The PH domain of FYVE, RhoGEF and PH domain-containing protein 3 presents a mixed chemical problem: a sheet face of aromatic and aliphatic side chains lies between an open strand edge and a rim bearing both kinds of charge. The binder that has to fit this surface is a nanobody.

The target sequence: ELIKEGQIQKLSAKNGTPQDRHLFLFNSMILYCVPKLRLMGQKFSVREKMDISGLQVQDIVKPNTAHTFIITGRKRSLELQTRTEEEKKEWIQIIQATIE

The starting nanobody: EVQLVESGGGVVQPGGSLRLSCAASGFTLSRNIMYWYRQAAGIERELIASIYREGETDYVDSVKGRFTISRDNSENTMYLQMNSLRAEDTGLYYCAKARILVDLERGVVSLIPDVWGQGTLVTVSS

Modelled complex:
Amino acid sequence: ELIKEGQIQKLSAKNGTPQDRHLFLFNSMILYCVPKLRLMGQKFSVREKMDISGLQVQDIVKPNTAHTFIITGRKRSLELQTRTEEEKKEWIQIIQATIE
Amino acid sequence: EVQLVESGGGVVQPGGSLRLSCAASGFTLSRNIMYWYRQAAGIERELIASIYREGETDYVDSVKGRFTISRDNSENTMYLQMNSLRAEDTGLYYCAKARILVDLERGVVSLIPDVWGQGTLVTVSS
Repeated sequence: ELIKEGQIQKLSAKNGTPQDRHLFLFNSMILYCVPKLRLMGQKFSVREKMDISGLQVQDIVKPNTAHTFIITGRKRSLELQTRTEEEKKEWIQIIQATIE
Repeated sequence: EVQLVESGGGVVQPGGSLRLSCAASGFTLSRNIMYWYRQAAGIERELIASIYREGETDYVDSVKGRFTISRDNSENTMYLQMNSLRAEDTGLYYCAKARILVDLERGVVSLIPDVWGQGTLVTVSS
């Protein structure tokens, strides 16, 4: 069952450059996706399926780093950036509630 | 019962403007991904604009800069502002609510319309 979805930015591990992504949060998993280039909002390629079991979410509060948080699964972590602080808090809150 | 009702269509001259409305009932519009489609004679229905749950929008190239999708959450209504209309914009305009389809074997998520309005006719002619 879909709980939340939205556009999000993934910060490149090498240089911190934002990359366009889309998250779909279900009760059992997060699908971390790339929108397909020639399709307006209809299809997404799944880059990562992250199980809710064992997932961690962390708020990042640093000077000069806006609206970021990290999700950590079994194999990797994703540093994600939202457009606003309110959007970040909403994602953290709903992901944490889904874990529990 | 989930319903979408379009309105605001009519006859307009080239270069003119129209604003279409899509009133939703039986669900909260802002909690869903919503689409505008159009259908010209002899052509299959085409997706022209999308608005996501968080309010971000997408458009096909042929309408970018001319059409604007928006919504009023207190009225549970979505709009399509159409400016600089051309004869090729003539057609039936539909709003739709998307449902999510997940295909993990193929690694694809699709947002498929599952509820449609009846359509509102836009005619651009001199």

Every structure and every change in binding described here is computed rather than measured. Numbering runs sequentially along each chain, without an antibody scheme, and mutations are always in the nanobody.

At the outset, CDR3 runs along the strand edge, with Gly107, Val109 and Leu111 making backbone hydrogen bonds to target Val46, Phe44 and Gln42. Its Ile100, Val102, Leu104 and Val109 cover the patch around target Phe24, Phe26 and Leu31. CDR2 meets the rim, where Glu54 and Glu56 form salt bridges with target Lys4 and Arg83. Each round modifies the best design so far, the reference, and is compared with it.

Round 1 tries Ile100→Leu and Leu111→Val, which seem neutral for predicted binding. Leu100 keeps target Leu2 and Phe24 but leaves Phe26. The shorter Val111 holds its backbone bond and still reaches target Phe44. Glu56 also loses its salt bridge, with no evident net cost, and the starting design remains the reference.

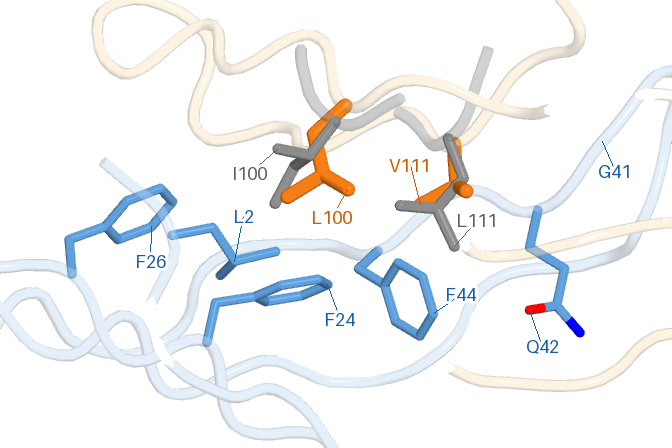
Leu111→Val and Ile100→Leu beside target Leu2, Phe24, Phe26 and Phe44, with old side chains gray, new ones orange and target residues blue. Each close-up shows one of several predicted models, with close polar atoms joined by dashes; a bond that most other predictions lack is treated as absent in the text.

In round 2, Glu54→Leu, Ile100→Leu and Leu111→Ile leave modelled binding about as it is. Leu54 replaces the salt bridge to target Lys4 with simple packing, while Ile111 touches target Phe24 as well as Phe44. Position 111 appears to accept different branched hydrocarbons, but nothing is carried forward.

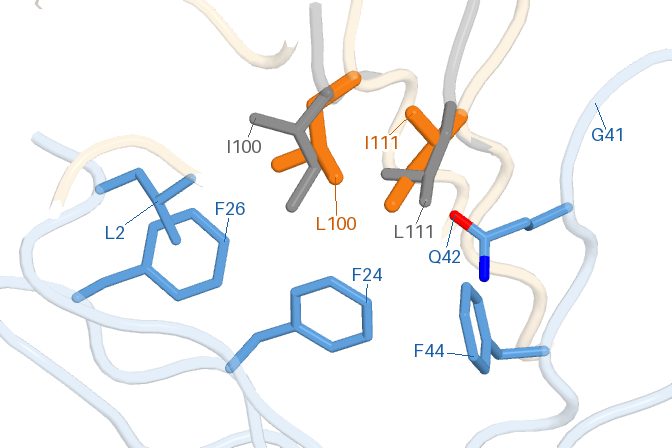
Leu111→Ile and Ile100→Leu with target Leu2, Phe24, Phe26 and Phe44.

With Tyr52→Phe, Glu54→Asp and Ile100→Val in round 3, predicted binding stays put. In CDR2, Phe52 retains target His22 and Phe44 and adds Glu5, and Asp54 leaves target Lys4 to lie against Gly6 and hydrogen-bond to the Gln7 backbone. Val100 only grazes the aromatic patch. Gains and losses may cancel, and the reference stands.

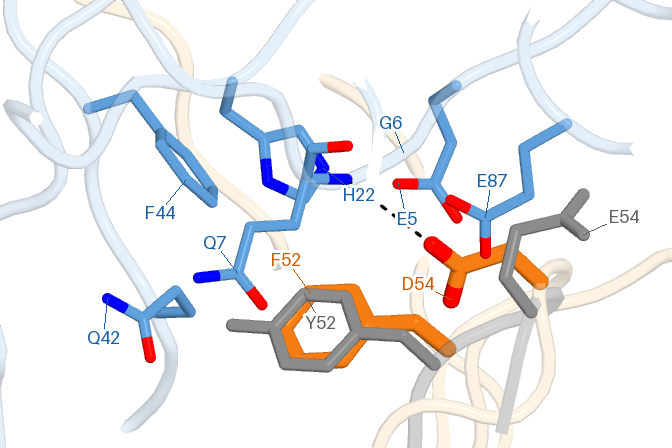
Tyr52→Phe and Glu54→Asp with target Glu5, Gly6, Gln7, His22 and Phe44.

Round 4 pairs Ser110→Thr with Leu111→Asp and seems to hurt predicted binding. Thr110 is as peripheral as the serine was. Asp111 keeps the backbone bond to target Gln42 but loses Phe44. The likelier cause is the aspartate, since a carboxylate is costly to strip of water beside a phenyl ring. Both are dropped.

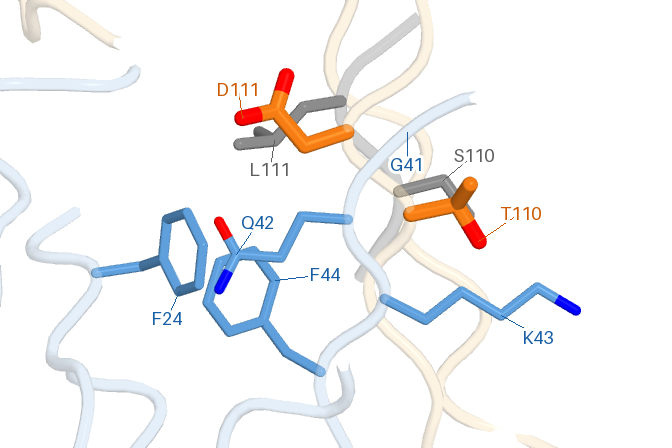
Leu111→Asp and Ser110→Thr with target Gln42, Lys43 and Phe44.

In round 5, Arg53→Met and Gly107→Leu strengthen modelled binding. Met53 still lies against target Glu5, and exchanges the arginine's hydrogen bond to the target Ile3 backbone for one from its own backbone to Glu5. Leu107 preserves the strand pairing with target Val46 and adds side-chain packing that glycine cannot offer. Either could account for the gain, and both enter the reference.

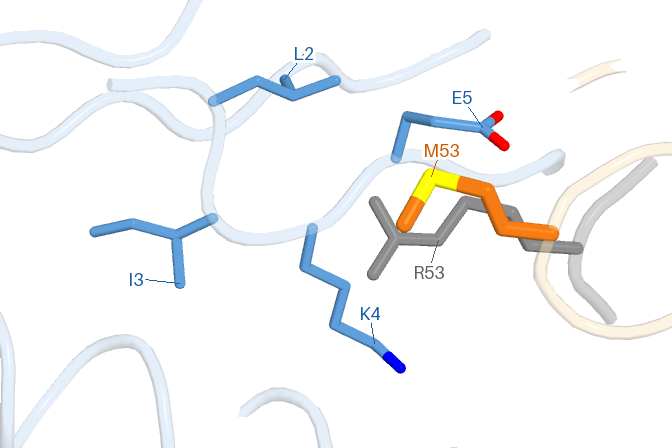
Arg53→Met with target Leu2, Ile3, Lys4 and Glu5.

With Ile33→Asn, Asp58→Tyr and Val108→Tyr in round 6, predicted binding goes down. Asn33, in CDR1, hydrogen-bonds to target Glu5 where isoleucine packed. Tyr58 gives up a salt bridge to target Arg38 to rest on Leu39 and Met40, and Tyr108 merely brushes the strand edge. Met53's backbone bond and Glu56's salt bridge also disappear, so lost polar contacts may outweigh the new packing. The set is discarded.

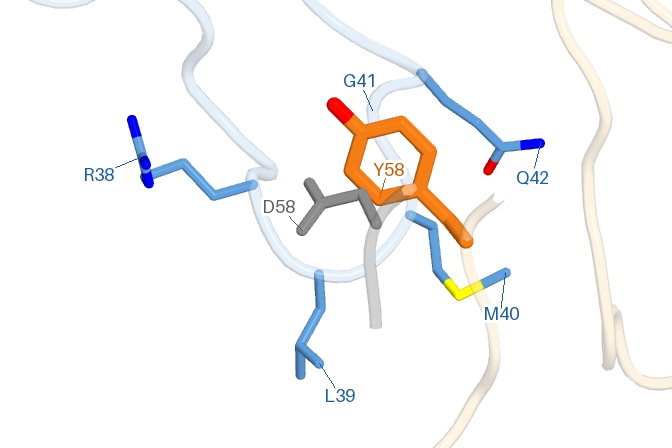
Asp58→Tyr with target Arg38, Leu39 and Met40.

Round 7 tries Leu104→Arg, Val108→Phe and Pro113→Tyr, which seem to hurt predicted binding badly and are not kept. The complex cannot be placed reliably, leaving no new contacts to read. Leu104 had sat against target Met29, Leu31 and Lys49, a greasy and positive setting that plausibly disfavors arginine. Losing the proline could also alter the shape of CDR3.

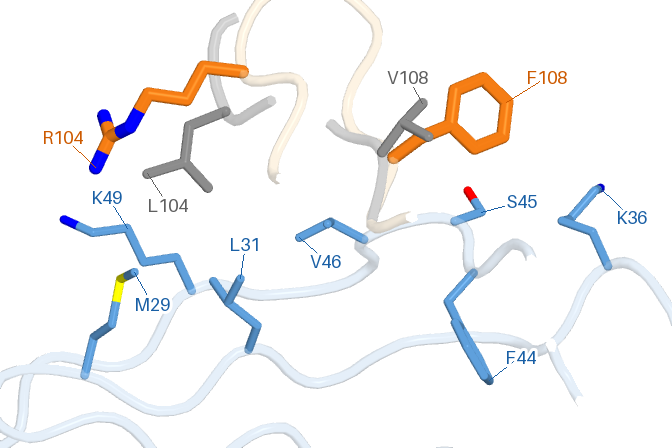
Val108→Phe and Leu104→Arg with target Met29, Leu31, Val46 and Lys49.

In round 8, Tyr52→Phe and Ile100→Leu leave computed binding essentially unchanged. Phe52 adds target Phe44 to its contacts. Leu100 shifts from target Leu2 toward Phe26, while the binder's Val102 loses that same ring. This looks like packing redistributed without net benefit, and the reference holds.

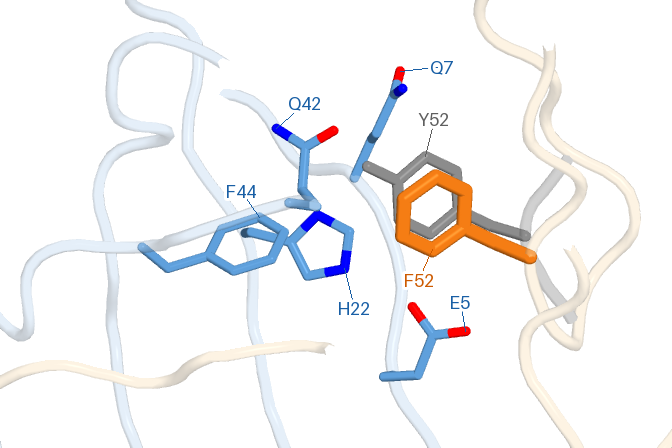
Tyr52→Phe with target Glu5, His22 and Phe44.

With Glu56→Asn and Leu111→Glu in round 9, predicted binding falls. Asn56 loses the salt bridge to target Arg83 and scarcely reaches Gln7. Glu111 keeps the leucine's contacts but brings a negative charge near target Glu5. Repulsion and desolvation at 111 would echo the aspartate result, although position 56 may contribute. Neither is retained.

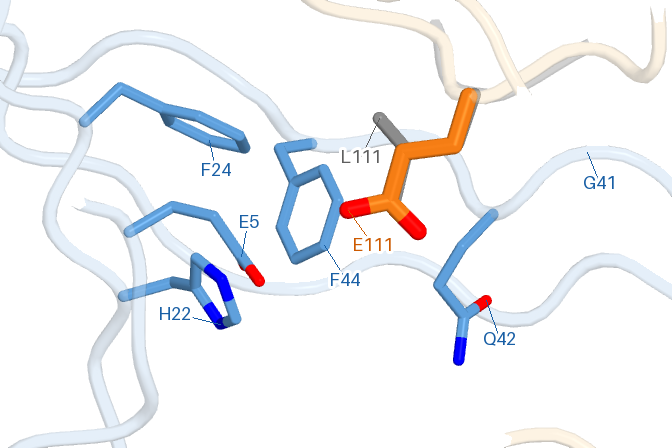
Leu111→Glu with target Glu5, Gln42 and Phe44.

Round 10 combines Ser110→Tyr, Leu111→Gln and Pro113→Leu, and seems to hurt modelled binding severely. Tyr110 rests on target Lys43, Gln111 retains target Gln42 and Phe44, and Leu113 stays marginal, so the contacts do not explain so large a loss. A polar amide against the aromatic surface, or a loop loosened without its proline, could be responsible. All are dropped.

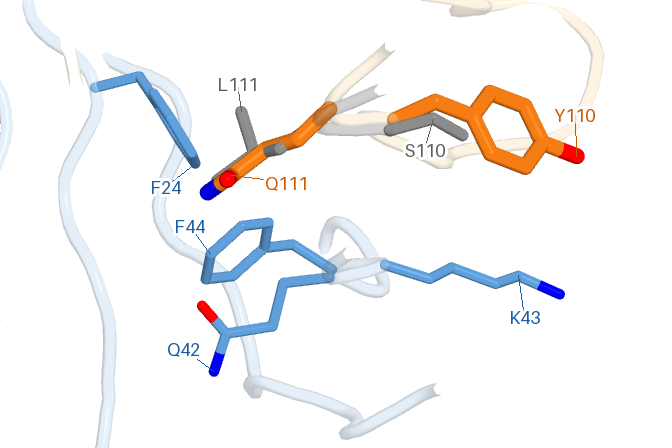
Leu111→Gln and Ser110→Tyr with target Phe24, Gln42, Lys43 and Phe44.

In round 11, Glu56→Thr, Asp58→Trp and Ser110→Trp leave predicted binding about where it was. Salt bridges to target Arg83, Arg38 and Lys4 vanish, while Trp58 lies against target Arg38 and Trp110 against target Lys43. Indole rings suit long cationic side chains and may compensate for the missing ion pairs. The reference is unchanged.

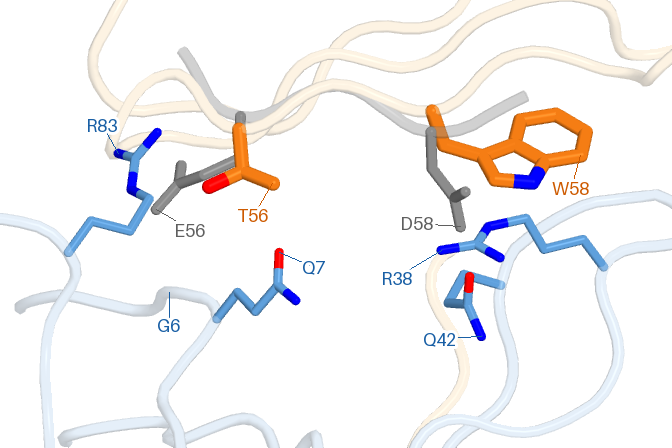
Glu56→Thr and Asp58→Trp with target Gln7, Arg38 and Arg83.

With Glu54→Asp, Arg99→Lys and Ile100→Val in round 12, predicted binding goes up. Asp54 again trades target Lys4 for Gly6 and the Gln7 backbone, moving away from Glu90 but nearer Glu87. Val100 keeps target Phe24 and releases Leu2, and neither residue at 99 makes a lasting contact. The same mutations at 54 and 100 gave no gain in round 3, with a different partner and background, so the benefit may depend on context. All three join the reference.

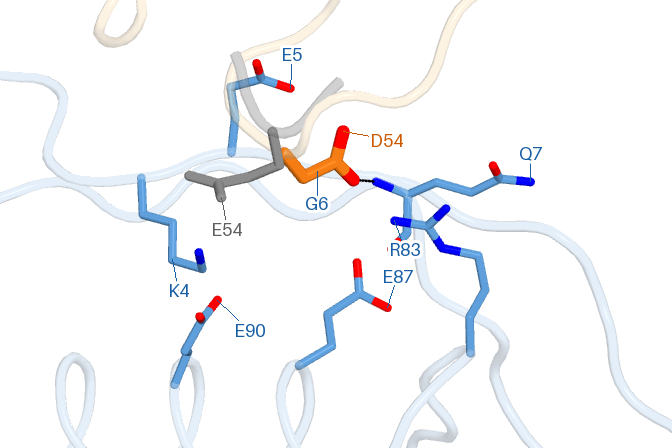
Glu54→Asp with target Lys4, Gly6, Gln7, Glu87 and Glu90.

Round 13 tries Ile33→Val and Ser110→Val, which seem to hurt computed binding. Val33 still meets target Glu5, and Val110 gains target Lys43, but framework residues Tyr37 and Leu47 lose their hold on target Gln42. A small shift in how the nanobody sits may be the cost, and the pair is set aside.

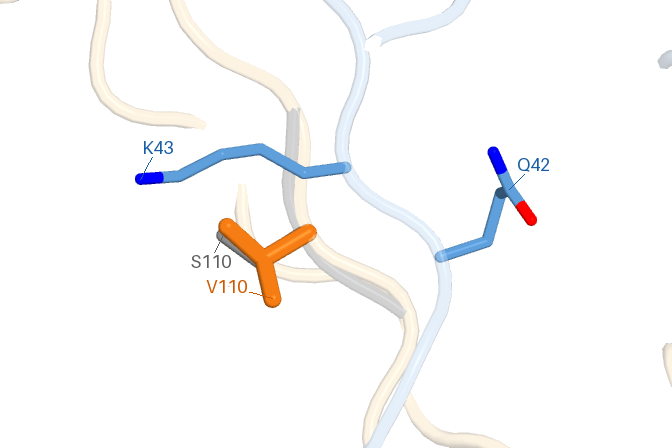
Ser110→Val with target Gln42 and Lys43.

In round 14, Asp54→Tyr, Val100→Phe and Val109→Trp greatly weaken predicted binding and are rejected. No trustworthy arrangement of the complex emerges. Both valines had pressed on target Phe24, so two large rings may simply not fit there. Tyrosine also removes the short carboxylate that reached the target Gln7 backbone.

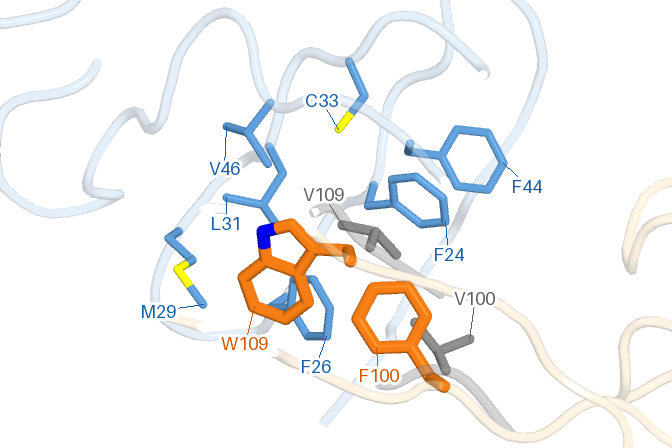
Val109→Trp and Val100→Phe with target Phe24, Phe26, Leu31 and Phe44.

With Tyr59→Val and Ser110→Tyr in round 15, modelled binding drops. Position 59 only skims target Met40 before and after, and Tyr110 adds packing against target Lys43. The contacts offer no explanation, but an extra contact evidently does not guarantee a gain. The reference stays.

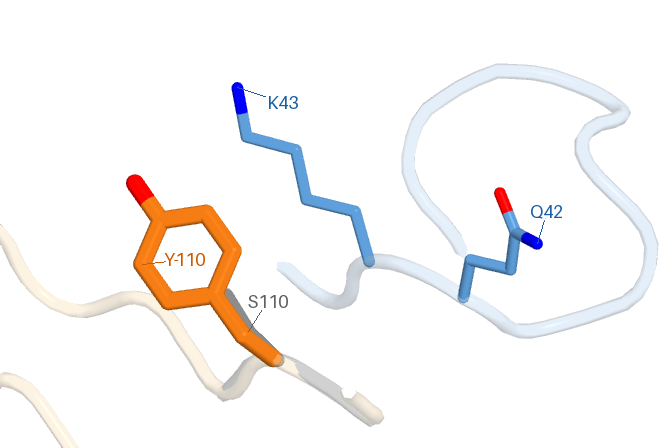
Ser110→Tyr with target Gln42 and Lys43.

Round 16 pairs Tyr52→Phe with Asp54→Glu and seems neutral for predicted binding. Without its hydroxyl, residue 52 loses a hydrogen bond to the target Gly41 backbone but keeps Glu5 and His22. Glu54 recovers target Lys4, along with the unfavorable proximity of Glu90. Neither is adopted, and the tie cautions against crediting aspartate alone for round 12.

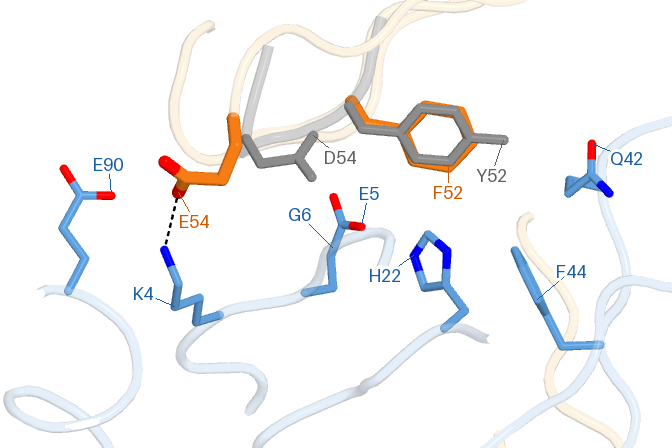
Tyr52→Phe and Asp54→Glu with target Lys4, Glu5, His22 and Glu90.

In round 17, Leu104→Met, Leu107→Phe and Val109→Met sharply weaken modelled binding. The backbone bonds survive, but Phe107 no longer packs against target Val46. Met104 moves from target Leu31 to Val46, Met109 moves from target Phe44 to Leu31, and Val102 loses target Phe26. Since every replacement is hydrophobic, the loss suggests that shape matters here too. None is kept.

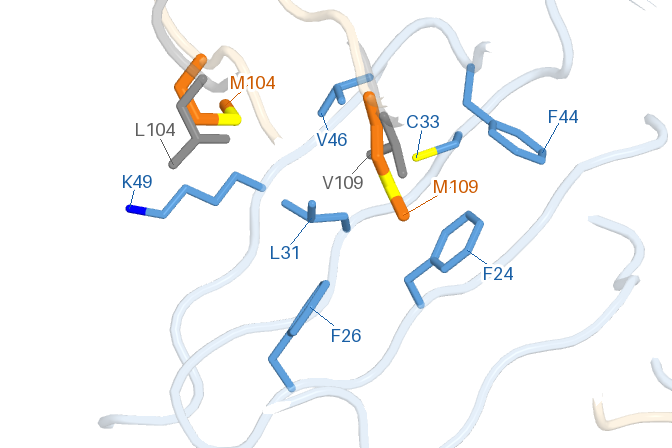
Val109→Met and Leu104→Met with target Phe24, Leu31, Phe44, Val46 and Lys49.

With Tyr52→Phe, Glu56→Ile and Leu101→Val in round 18, predicted binding rises. Phe52 exchanges the hydroxyl's hydrogen bond for packing against target Gly41 and Phe44. Ile56 lies along target Arg83 without a salt bridge, and position 101 has no persistent contact either way. Phe52 has previously appeared only in neutral rounds, which hints that its partners or the combination matter. All three are carried forward.

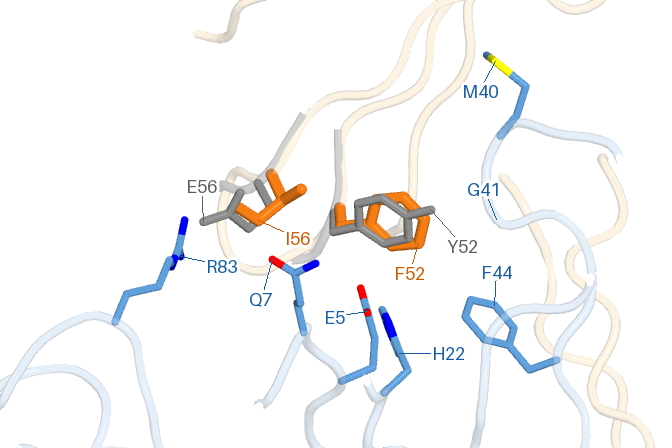
Tyr52→Phe and Glu56→Ile with target Glu5, His22, Gly41, Phe44 and Arg83.

Round 19 tries Val100→Phe and Val109→Leu, which seem to hurt predicted binding badly. Each reaches further, Phe100 to target Leu2 and Leu109 to target Phe44, but their neighbors pay: Val102 loses target Phe26 and Leu111 loses target Phe24. As in round 14, crowding over the aromatic patch is a reasonable inference, and the valines stay.

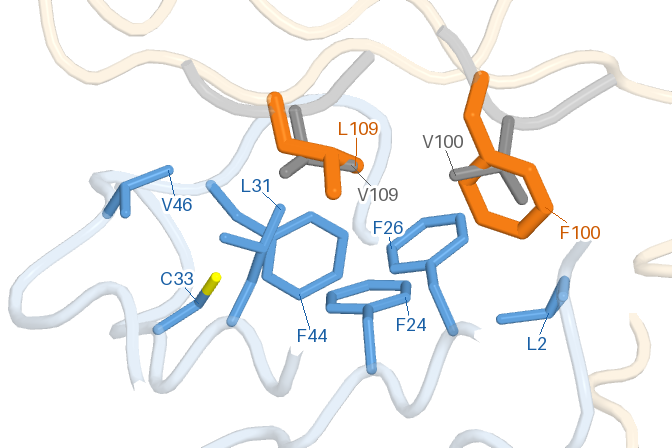
Val109→Leu and Val100→Phe with target Leu2, Phe24, Phe26 and Phe44.

The best design is therefore the reference from round 18, carrying Tyr52→Phe, Arg53→Met, Glu54→Asp, Glu56→Ile, Arg99→Lys, Ile100→Val, Leu101→Val and Gly107→Leu. It is predicted to bind far better than the starting nanobody, and its interface is modelled with confidence.

Its sequence: EVQLVESGGGVVQPGGSLRLSCAASGFTLSRNIMYWYRQAAGIERELIASIFMDGITDYVDSVKGRFTISRDNSENTMYLQMNSLRAEDTGLYYCAKAKVVVDLERLVVSLIPDVWGQGTLVTVSS

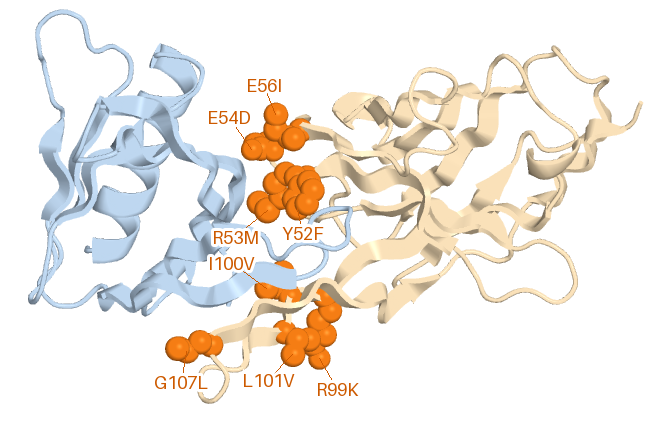
The final complex, with the target pale blue, the nanobody pale orange and side chains that differ from the start as orange spheres.

Against this target, the predictions favor a CDR3 that pairs its backbone with the strand edge through positions 107, 109 and 111 and lays branched aliphatic side chains over the sheet. That means leucine at 107 on target Val46, valines at 100, 102 and 109 over target Phe24, Phe26 and Leu31, and leucine at 104 beside target Lys49. Leucine suits 111, with valine or isoleucine apparently tolerated, and 100 also accepts leucine or isoleucine.

At the rim, they favor close packing and hydrogen bonds involving the backbone, and the starting salt bridges appear replaceable. Ile33 and Met53 lie against target Glu5, an aromatic ring at 52 meets target His22, an acid at 54 reaches the target Gln7 backbone or Lys4, and isoleucine at 56 follows target Arg83.

Because mutations always came in groups, the cautions are inferences too. The predictions disfavor charged or polar residues at 111, phenylalanine at 100 together with a larger residue at 109, and sets that replace Leu104, Pro113 or Ile33. Added bulk at 108 or 110 never accompanies a gain. What they reward most consistently is a compact, well-fitted hydrophobic surface on a paired strand.